A phenylalanine juts from a helix of the lactam utilization protein LamB, from a Flavobacteriaceae bacterium, with leucines and acidic side chains for neighbors. That patch and the nearby loops formed the site for a 69-residue minibinder.

Target sequence: MKIDINADIGEGCVNDKNLFPLISSCNIACGGHIGDNESINNSIKLAINHGVKIGAHPSFPDKLNFGRKLIKISSSDLQKSLTYQINMVIKIAKNYNKRIHHIKLHGALYNSAFTDFKTCEIIINCIKKLPYKVSLFSQYKSLLSSLAKENGIKIYNEVFIDREYNDDLSLVSRKNKNAINNDLNKINRKVLNVFRKKKITSINKVILNVKADTYCIHGDNPMALIIMKSLISYLNSYQIFLK

Starting binder: MSLEEMIEEDKEIYNGLTVLIQRAREKLRNAENSGASPEEIEFLRERLANLQKYRKGVMILITRLMKKQ

A model of the two together, with the target as the first chain:
């Protein structure tokens, strides 16, 4: 059995290089919250060398808050920013004769796309104008997933291995001290339960049905490498291997 | 996925959100009545507002899909 694991890359984390052997795909920061031509180029080279699928990781254009806060921005300006960010990754990947595989939003934009229809429309319009078909990593049952399906965009349902969930399958706000889970045993059992049983337990202890095509670790989690090594060893004992 | 299947999936999401909204309203009401901290009340209000926004967005999608039938 095979598991798809993704990580955010190019976010200024010292562990990027060490994560590549442990992941199936990467989400490359592309100038919204961090990242520039040099960091994107370096991330793409690492992805190619490890056979890792290349994704763009665009955000609200807000480096000061690392894309984690909602900002006042017109629909037109947001669409121009997202288009620019995604196309930076496309252009650099083209220099290596590679296409990007997917898009995964970052921070406040990712969370806004769970509930906000106008945000989802802007994102879908950006994807539809790209030079080729690109998949979208999105939360199961999010508004973005529903709108993407309506528009014929391929969705990979995403589960976060280091985050807690609300009863509607949205992520618990990072403002809550219990939003992030770094307990290795709890993480391992959670991932196995989602992979084999398609069940996840919310912060309120409600057992929910979930679909997961890819599993995310946040690259800025200082325990990311420890978590990933523990998880892969645990899954291997169940004959579940990295794609 | 067929148009009908997409509509049914979205209706299920809508109905689940209706239940969660009612629970979130009740939790906020109880917190206000018990004199919970301003920070807790603000958190509960934000949670309720996000659920309401989500359900509104789902209804927009259902309406658009039904017009395609």
């Amino acid at each position: 059995m095979k598991i798809d694991i993704n990580a955010d890359i190019g976010e200024g984390c010292v562990n990027d290089k060490n994560l590549f052997p442990l992941i199936s795909s990467c989400n490359i920061a592309c100038g919204g919250h961090i990242g520039d031509n040099e960091s994107i180029n370096n991330s793409i080279k690492l992805a190619i060398n490890h056979g890792v699928k290349i994704g763009a990781h665009p955000s609200f254009p807000d480096k000061l808050n690392f894309g984690r806060k909602l900002i006042k921005i017109s629909s037109s300006d947001l669409q121009k920013s997202l288009t620019y960010q995604i196309n930076m990754v496309i252009k650099i990947a083209k220099n290596y004769n590679k296409r990007i595989h997917h898009i995964k939003l970052h921070g406040a934009l990712y969370n806004s796309a769970f509930t906000d229809f106008k945000t989802c429309e802007i994102i879908i319009n950006c994807i539809k104008k790209l030079p080729y078909k690109v998949s979208l990593f999105s939360q199961y049952k999010s508004l973005l997933s529903s709108l993407a399906k309506e528009n014929g965009i391929k969705i990979y349902n995403e589960v976060f291995i280091d985050r807690e969930y609300n009863d509607d399958l949205s992520l618990v706000s990072r403002k809550n001290k219990n939003a992030i889970n770094n307990d290795l045993n709890k993480i391992n059992r959670k991932v196995l339960n989602v992979f084999r049983k398609k069940k996840i337990t919310s912060i309120n202890k409600v057992i929910l049905n979930v679909k997961a095509d890819t599993y995310c670790i946040h690259g800025d989690n200082p325990m990311a490498l420890i978590i990933m090594k523990s998880l892969i060893s645990y899954l291997n004992s169940y004959q579940i291997f990295l794609k | 996925m067929s148009l009908e299947e997409m509509i049914e999936e979205d209706k299920e999401i809508y109905n689940g959100l209706t239940v969660l909204i009612q629970r979130a309203r009740e939790k906020l009401r109880n917190a206000e009545n018990s004199g919970a901290s301003p920070e807790e009340i603000e958190f509960l209000r934000e949670r309720l507002a996000n659920l309401q926004k989500y359900r509104k967005g789902v209804m927009i999608l259902i309406t658009r899909l039904m017009k395609k039938q």

The binder's second helix lay across the target's Phe117, reaching from the Asp168 loop to Glu150, while its first helix met Lys141, Ser146 and Lys149. All structures and binding outcomes here were computed, and none was checked by experiment. Each step mutated the parent, the best binder so far.

## Step 1: Position 46

Glu46→Ser lowered predicted affinity. The glutamate had only grazed the target's Lys175, and serine made no lasting contact. The binder's Arg47 also lost its hydrogen bond to Ser170, so the cost may have been indirect.

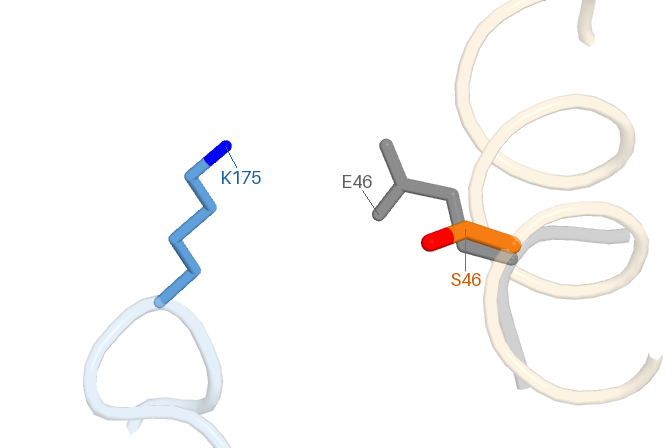
Glu46→Ser near Lys175, with the old side chain gray, the new one orange and target residues blue. Here and below, any dashes link polar atoms that lie close in one sampled model; the description keeps to bonds found in a majority of the models.

## Step 2: Positions 20 and 64

Leu20→Arg with Arg64→Glu was strongly disfavored by the calculation, which found no reliable binding mode. Leu20 had rested against the target's Asp167 and Asp168, while Arg64 had touched Phe117 and formed salt bridges with Glu121 and Glu150. Placing another acid between those glutamates probably caused repulsion, though neither mutation was tested alone.

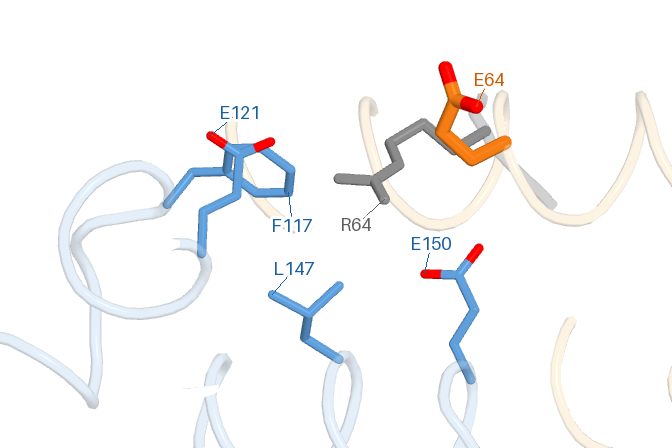
Arg64→Glu beside the target's Phe117, Glu121, Leu147 and Glu150.

## Step 3: Positions 57 and 60

Gly57→Arg and Ile60→Ala were predicted to be very harmful together, leaving the binder's placement uncertain. Gly57 had sat just within reach of the target's Phe117 and Leu143, perhaps with no room for arginine. Alanine also removed much of the side chain that Ile60 had laid against Phe117.

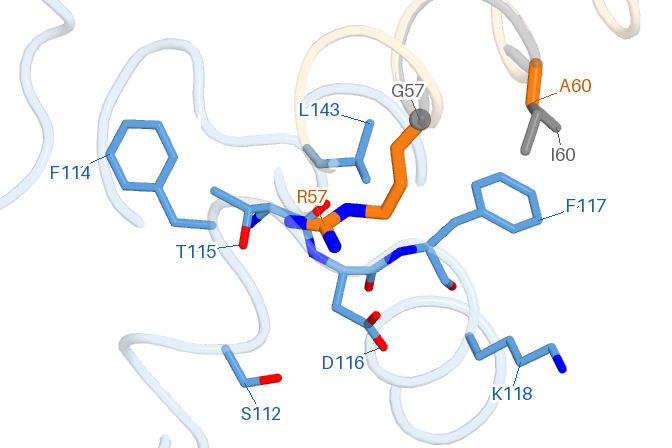
Gly57→Arg and Ile60→Ala overlaid on the parent's pose, near the target's Phe114, Phe117 and Leu143.

## Step 4: Positions 47 and 51

Arg47→His plus Leu51→Asn badly underperformed in silico, with no convincing complex. Both original residues had met the target's Asp168, arginine through a salt bridge and leucine through packing. Arg47 had also reached Asn166 and Ser170. Shorter polar replacements may have loosened the hold on this loop.

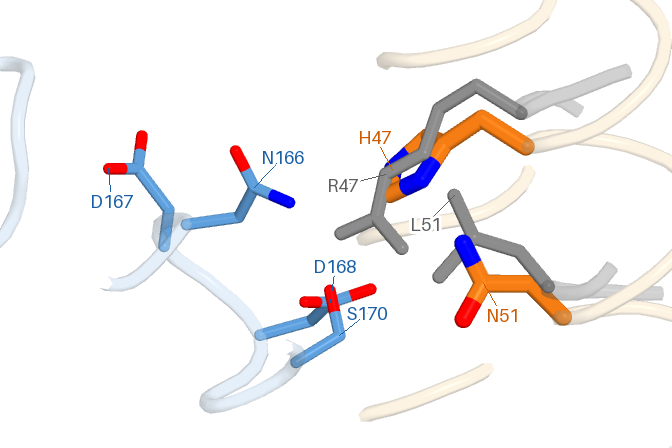
Arg47→His and Leu51→Asn by the target's Asn166, Asp167, Asp168 and Ser170.

## Step 5: Positions 17 and 47

With Leu17→Phe and Arg47→His, predicted affinity was far lower, and again no dependable pose emerged. Leu17 had only skimmed the target's Asp168. Histidine at 47 was a suspect common to this step and the previous one, but crowding by phenylalanine could also have contributed.

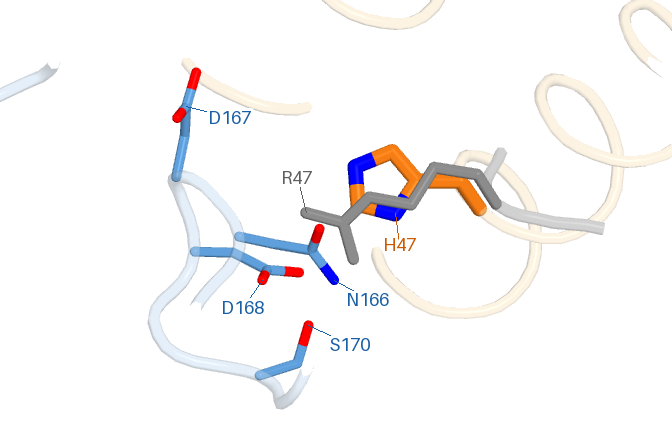
Arg47→His facing the target's Asn166, Asp167, Asp168 and Ser170.

## Step 6: Positions 17 and 43

Leu17→Ala with Phe43→Ala was predicted to be beneficial and became the parent. The old side chains had merely brushed the target's Asp168 and Asn176, respectively, and neither alanine kept a stable contact. The binder's Lys53 gained a salt bridge to Asp116, while Leu20 left Asp167 and Arg47 lost Asn166 and its bridge to Asp168. Trimming peripheral bulk may have let the binder settle differently.

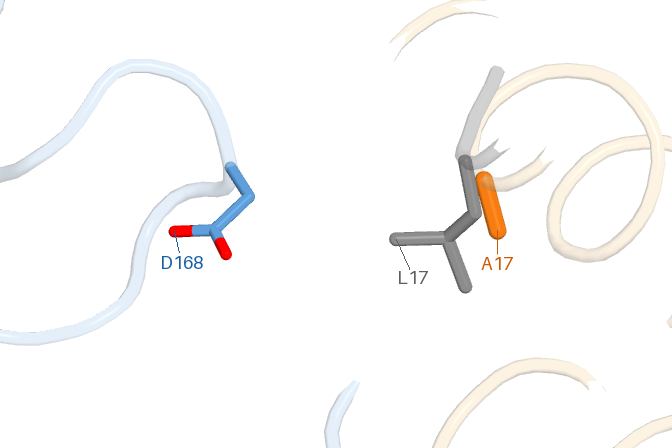
Leu17→Ala near the target's Asp168.

## Step 7: Positions 51 and 64

The calculation disfavored Leu51→Arg combined with Arg64→Lys. Arg51 formed a salt bridge with the target's Asp168, but Lys64 kept only Glu121, giving up Glu150 and Phe117. The binder's Met6, Asp10 and Ile13 lost their contacts too. Arginine's broad charged tip may span the glutamates better than lysine can, though the pairing left the cause open.

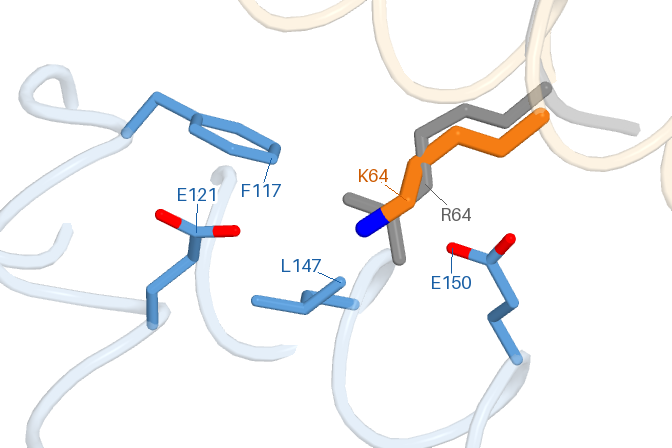
Arg64→Lys among the target's Phe117, Glu121, Leu147 and Glu150.

## Step 8: Positions 9 and 51

Glu9→Phe and Leu51→Glu were jointly predicted to be deleterious. Position 9 traded its salt bridge with the target's Lys149 for packing against Tyr140 and Lys141. Glu51 still touched Asp168, but brought a like charge close to it. These electrostatic costs may have outweighed Arg47's renewed contacts with the loop.

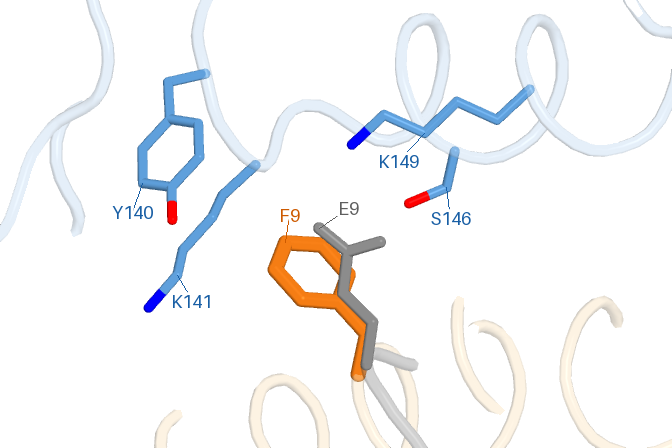
Glu9→Phe near the target's Tyr140, Lys141, Ser146 and Lys149.

## Step 9: Positions 20 and 53

Leu20→His with Lys53→Asn was predicted to be neutral, so the parent stayed. Histidine touched the target's Asp167 as well as Asp168. Asparagine replaced lysine's packing and salt bridge with hydrogen bonds to Asp116 and the Thr115 backbone, a plausibly even trade. The binder's Arg47 also recovered Asn166 and Asp168.

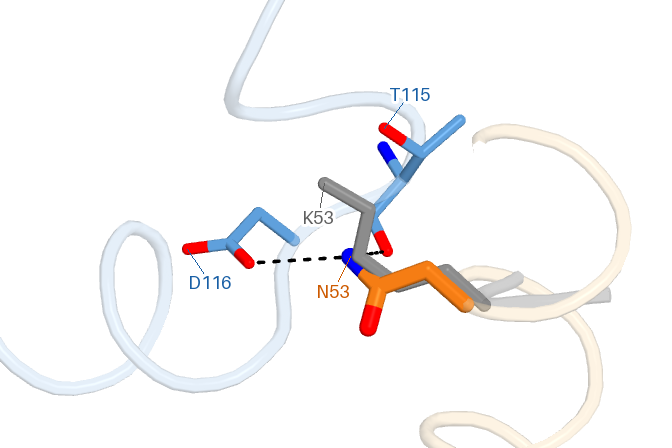
Lys53→Asn beside the target's Thr115 and Asp116.

## Step 10: Positions 54 and 60

Tyr54→His with Ile60→Arg outperformed the parent in silico, and both were carried forward. Like tyrosine, histidine lay against the target's Phe114 and Thr115 and hydrogen-bonded to the Lys141 backbone. Arginine took over the contact with Phe117, where its charge may have suited the acidic surroundings. The binder's Leu20 and Arg47 regained their lost loop contacts, but neither mutation could be credited separately.

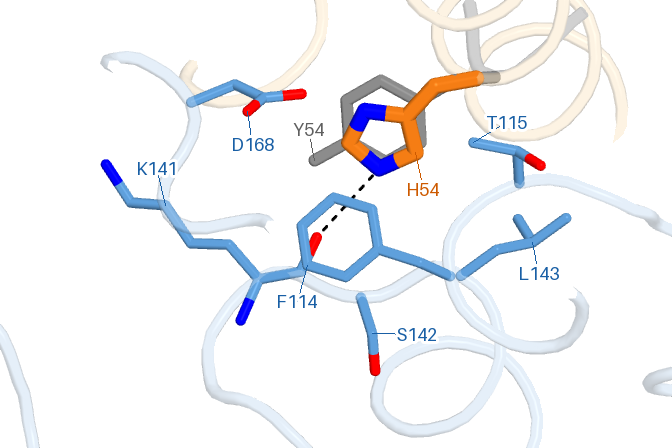
Tyr54→His among the target's Phe114, Thr115, Lys141, Ser142, Leu143 and Asp168.

## Step 11: Position 65

Leu65→Phe alone made predicted affinity much lower. Both side chains leaned on the target's Glu150, so the contacts did not explain the drop. A rigid ring may simply have fitted less well.

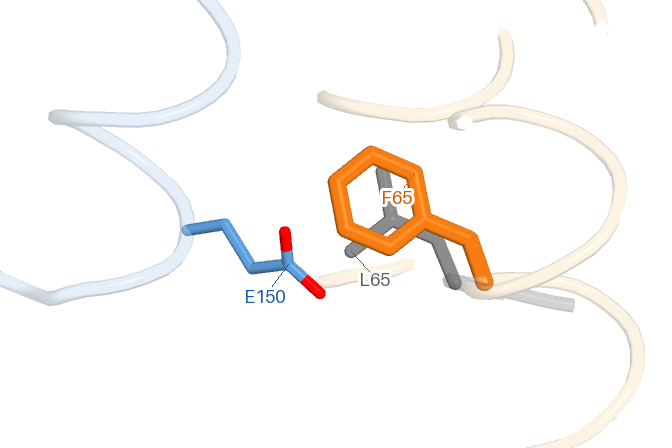
Leu65→Phe next to the target's Glu150.

## Step 12: Position 9

Glu9→Arg was predicted to be highly deleterious. A salt bridge with the target's Lys149 became a close encounter between positive charges, the likely cause. The binder's Met6 also lost its contact with that lysine, although Arg64 picked up Phe117.

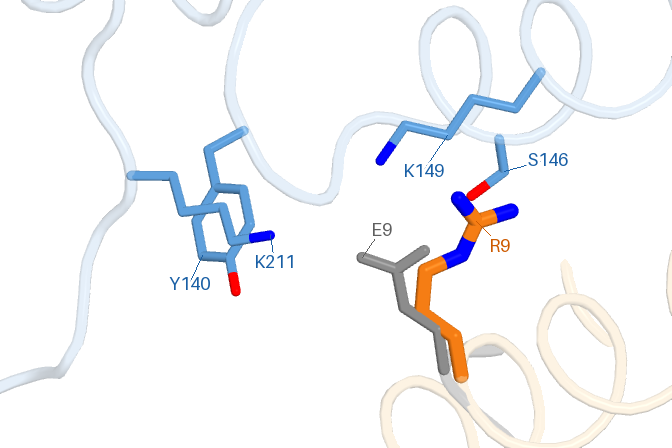
Glu9→Arg near the target's Tyr140, Ser146, Lys149 and Lys211.

## Step 13: Position 47

Arg47→Tyr was favored by the calculation and joined the parent. Tyrosine kept the packing against the target's Asn166 while giving up the Asp168 salt bridge and the Ser170 hydrogen bond. The contacts alone did not account for the gain. Those polar links had come and gone between variants, and a large ring may have offered a steadier fit.

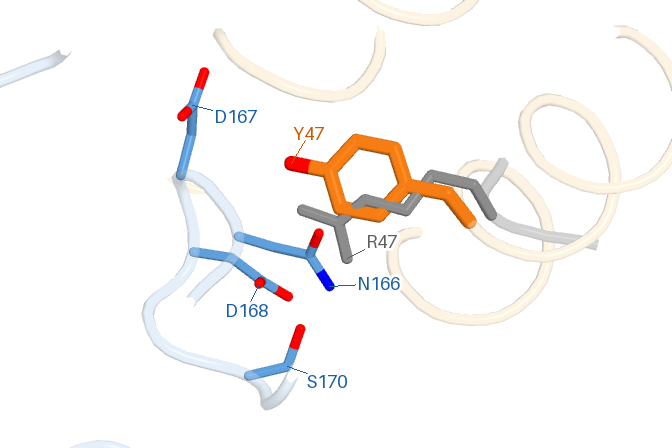
Arg47→Tyr by the target's Asn166, Asp167, Asp168 and Ser170.

## Step 14: Positions 20 and 60

Leu20→Ala with Arg60→Asn fell far below the parent in silico. Alanine reached the target's Asp167 but no longer Asp168, and asparagine still touched Phe117. Elsewhere, the binder's Arg23 and Lys27 found Val206 and Asn204, His54 left Leu143, and Leu61 shifted from Glu150 toward Phe117. The shorter side chains may have let the binder slip into a poorer position.

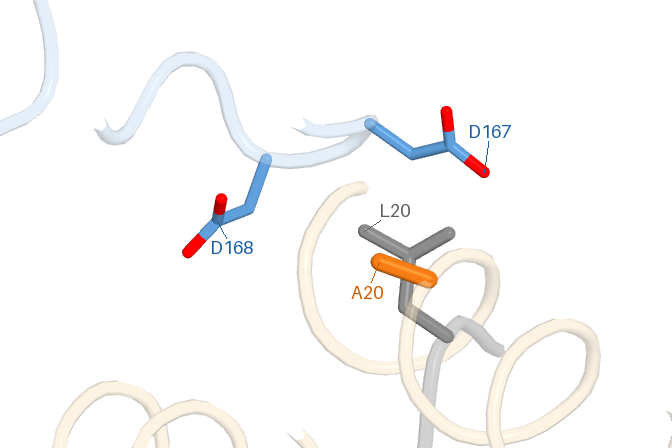
Leu20→Ala beside the target's Asp167 and Asp168.

## Step 15: Positions 61 and 68

Leu61→Val plus Lys68→Tyr was predicted to be harmless but brought no gain, and was not kept. Valine preserved leucine's contacts with the target's Ser146, Leu147 and Glu150. Tyrosine only grazed Glu150, suggesting that lysine's salt bridge at the helix end was dispensable.

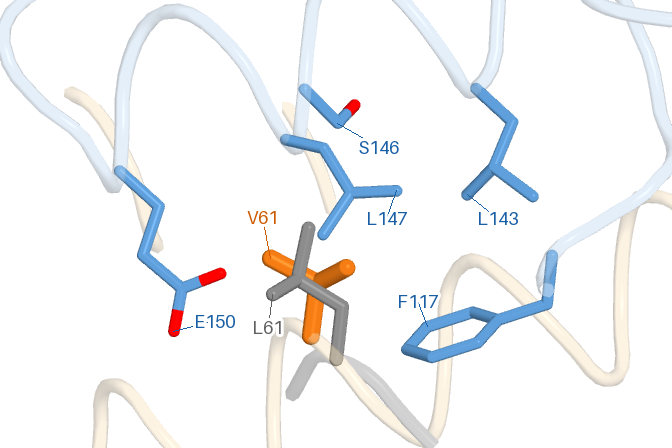
Leu61→Val near the target's Phe117, Leu143, Ser146, Leu147 and Glu150.

## Step 16: Positions 13 and 53

Predicted affinity was sharply lower with Ile13→Phe and Lys53→Ala. Phenylalanine still met the target's Lys141, but alanine lost Asp116 and scarcely reached Thr115. The binder's Asp10 lost its hydrogen bond to Ser146 as other contacts shifted. Unlike asparagine earlier, alanine offered no polar substitute for lysine, though the added bulk at 13 may also have mattered.

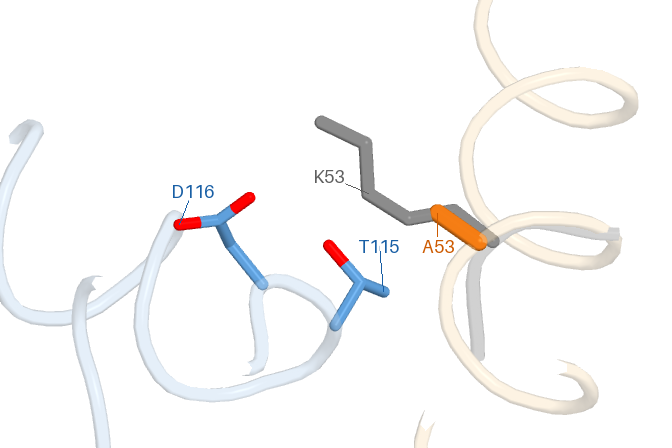
Lys53→Ala beside the target's Thr115 and Asp116.

## What the target wants

The best design came from step 13 and carried Leu17→Ala, Phe43→Ala, Arg47→Tyr, Tyr54→His and Ile60→Arg. It far outperformed the starting binder in silico, with a confidently modelled interface.

Final binder: MSLEEMIEEDKEIYNGATVLIQRAREKLRNAENSGASPEEIEALREYLANLQKHRKGVMRLITRLMKKQ

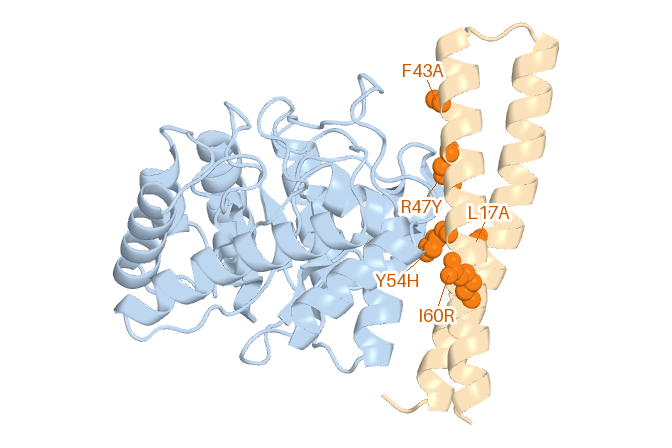
The final complex, with the target pale blue, the binder pale orange and side chains changed from the start as orange spheres.

The clearest predicted preferences, from single mutations, were for binder Glu9 opposite the target's Lys149, Tyr47 against Asn166, Leu65 against Glu150, and glutamate over serine at 46.

Paired mutations gave more tentative guidance. The predictions favored Arg64 between the target's Glu121 and Glu150, His54 against Phe114, Arg60 on Phe117 and Leu51 against Asp168. Position 53 seemed to need a polar group that could reach Asp116, position 20 more than an alanine, and position 61 an aliphatic side chain. Small residues suited 17 and 43. Binder Met6, Asp10 and Ile13 completed the interface along the first helix.

Above all, the predictions argued against like charges facing Lys149 or the target's acids, a phenylalanine at 65 and, less certainly, added bulk at 13, 17 or 57.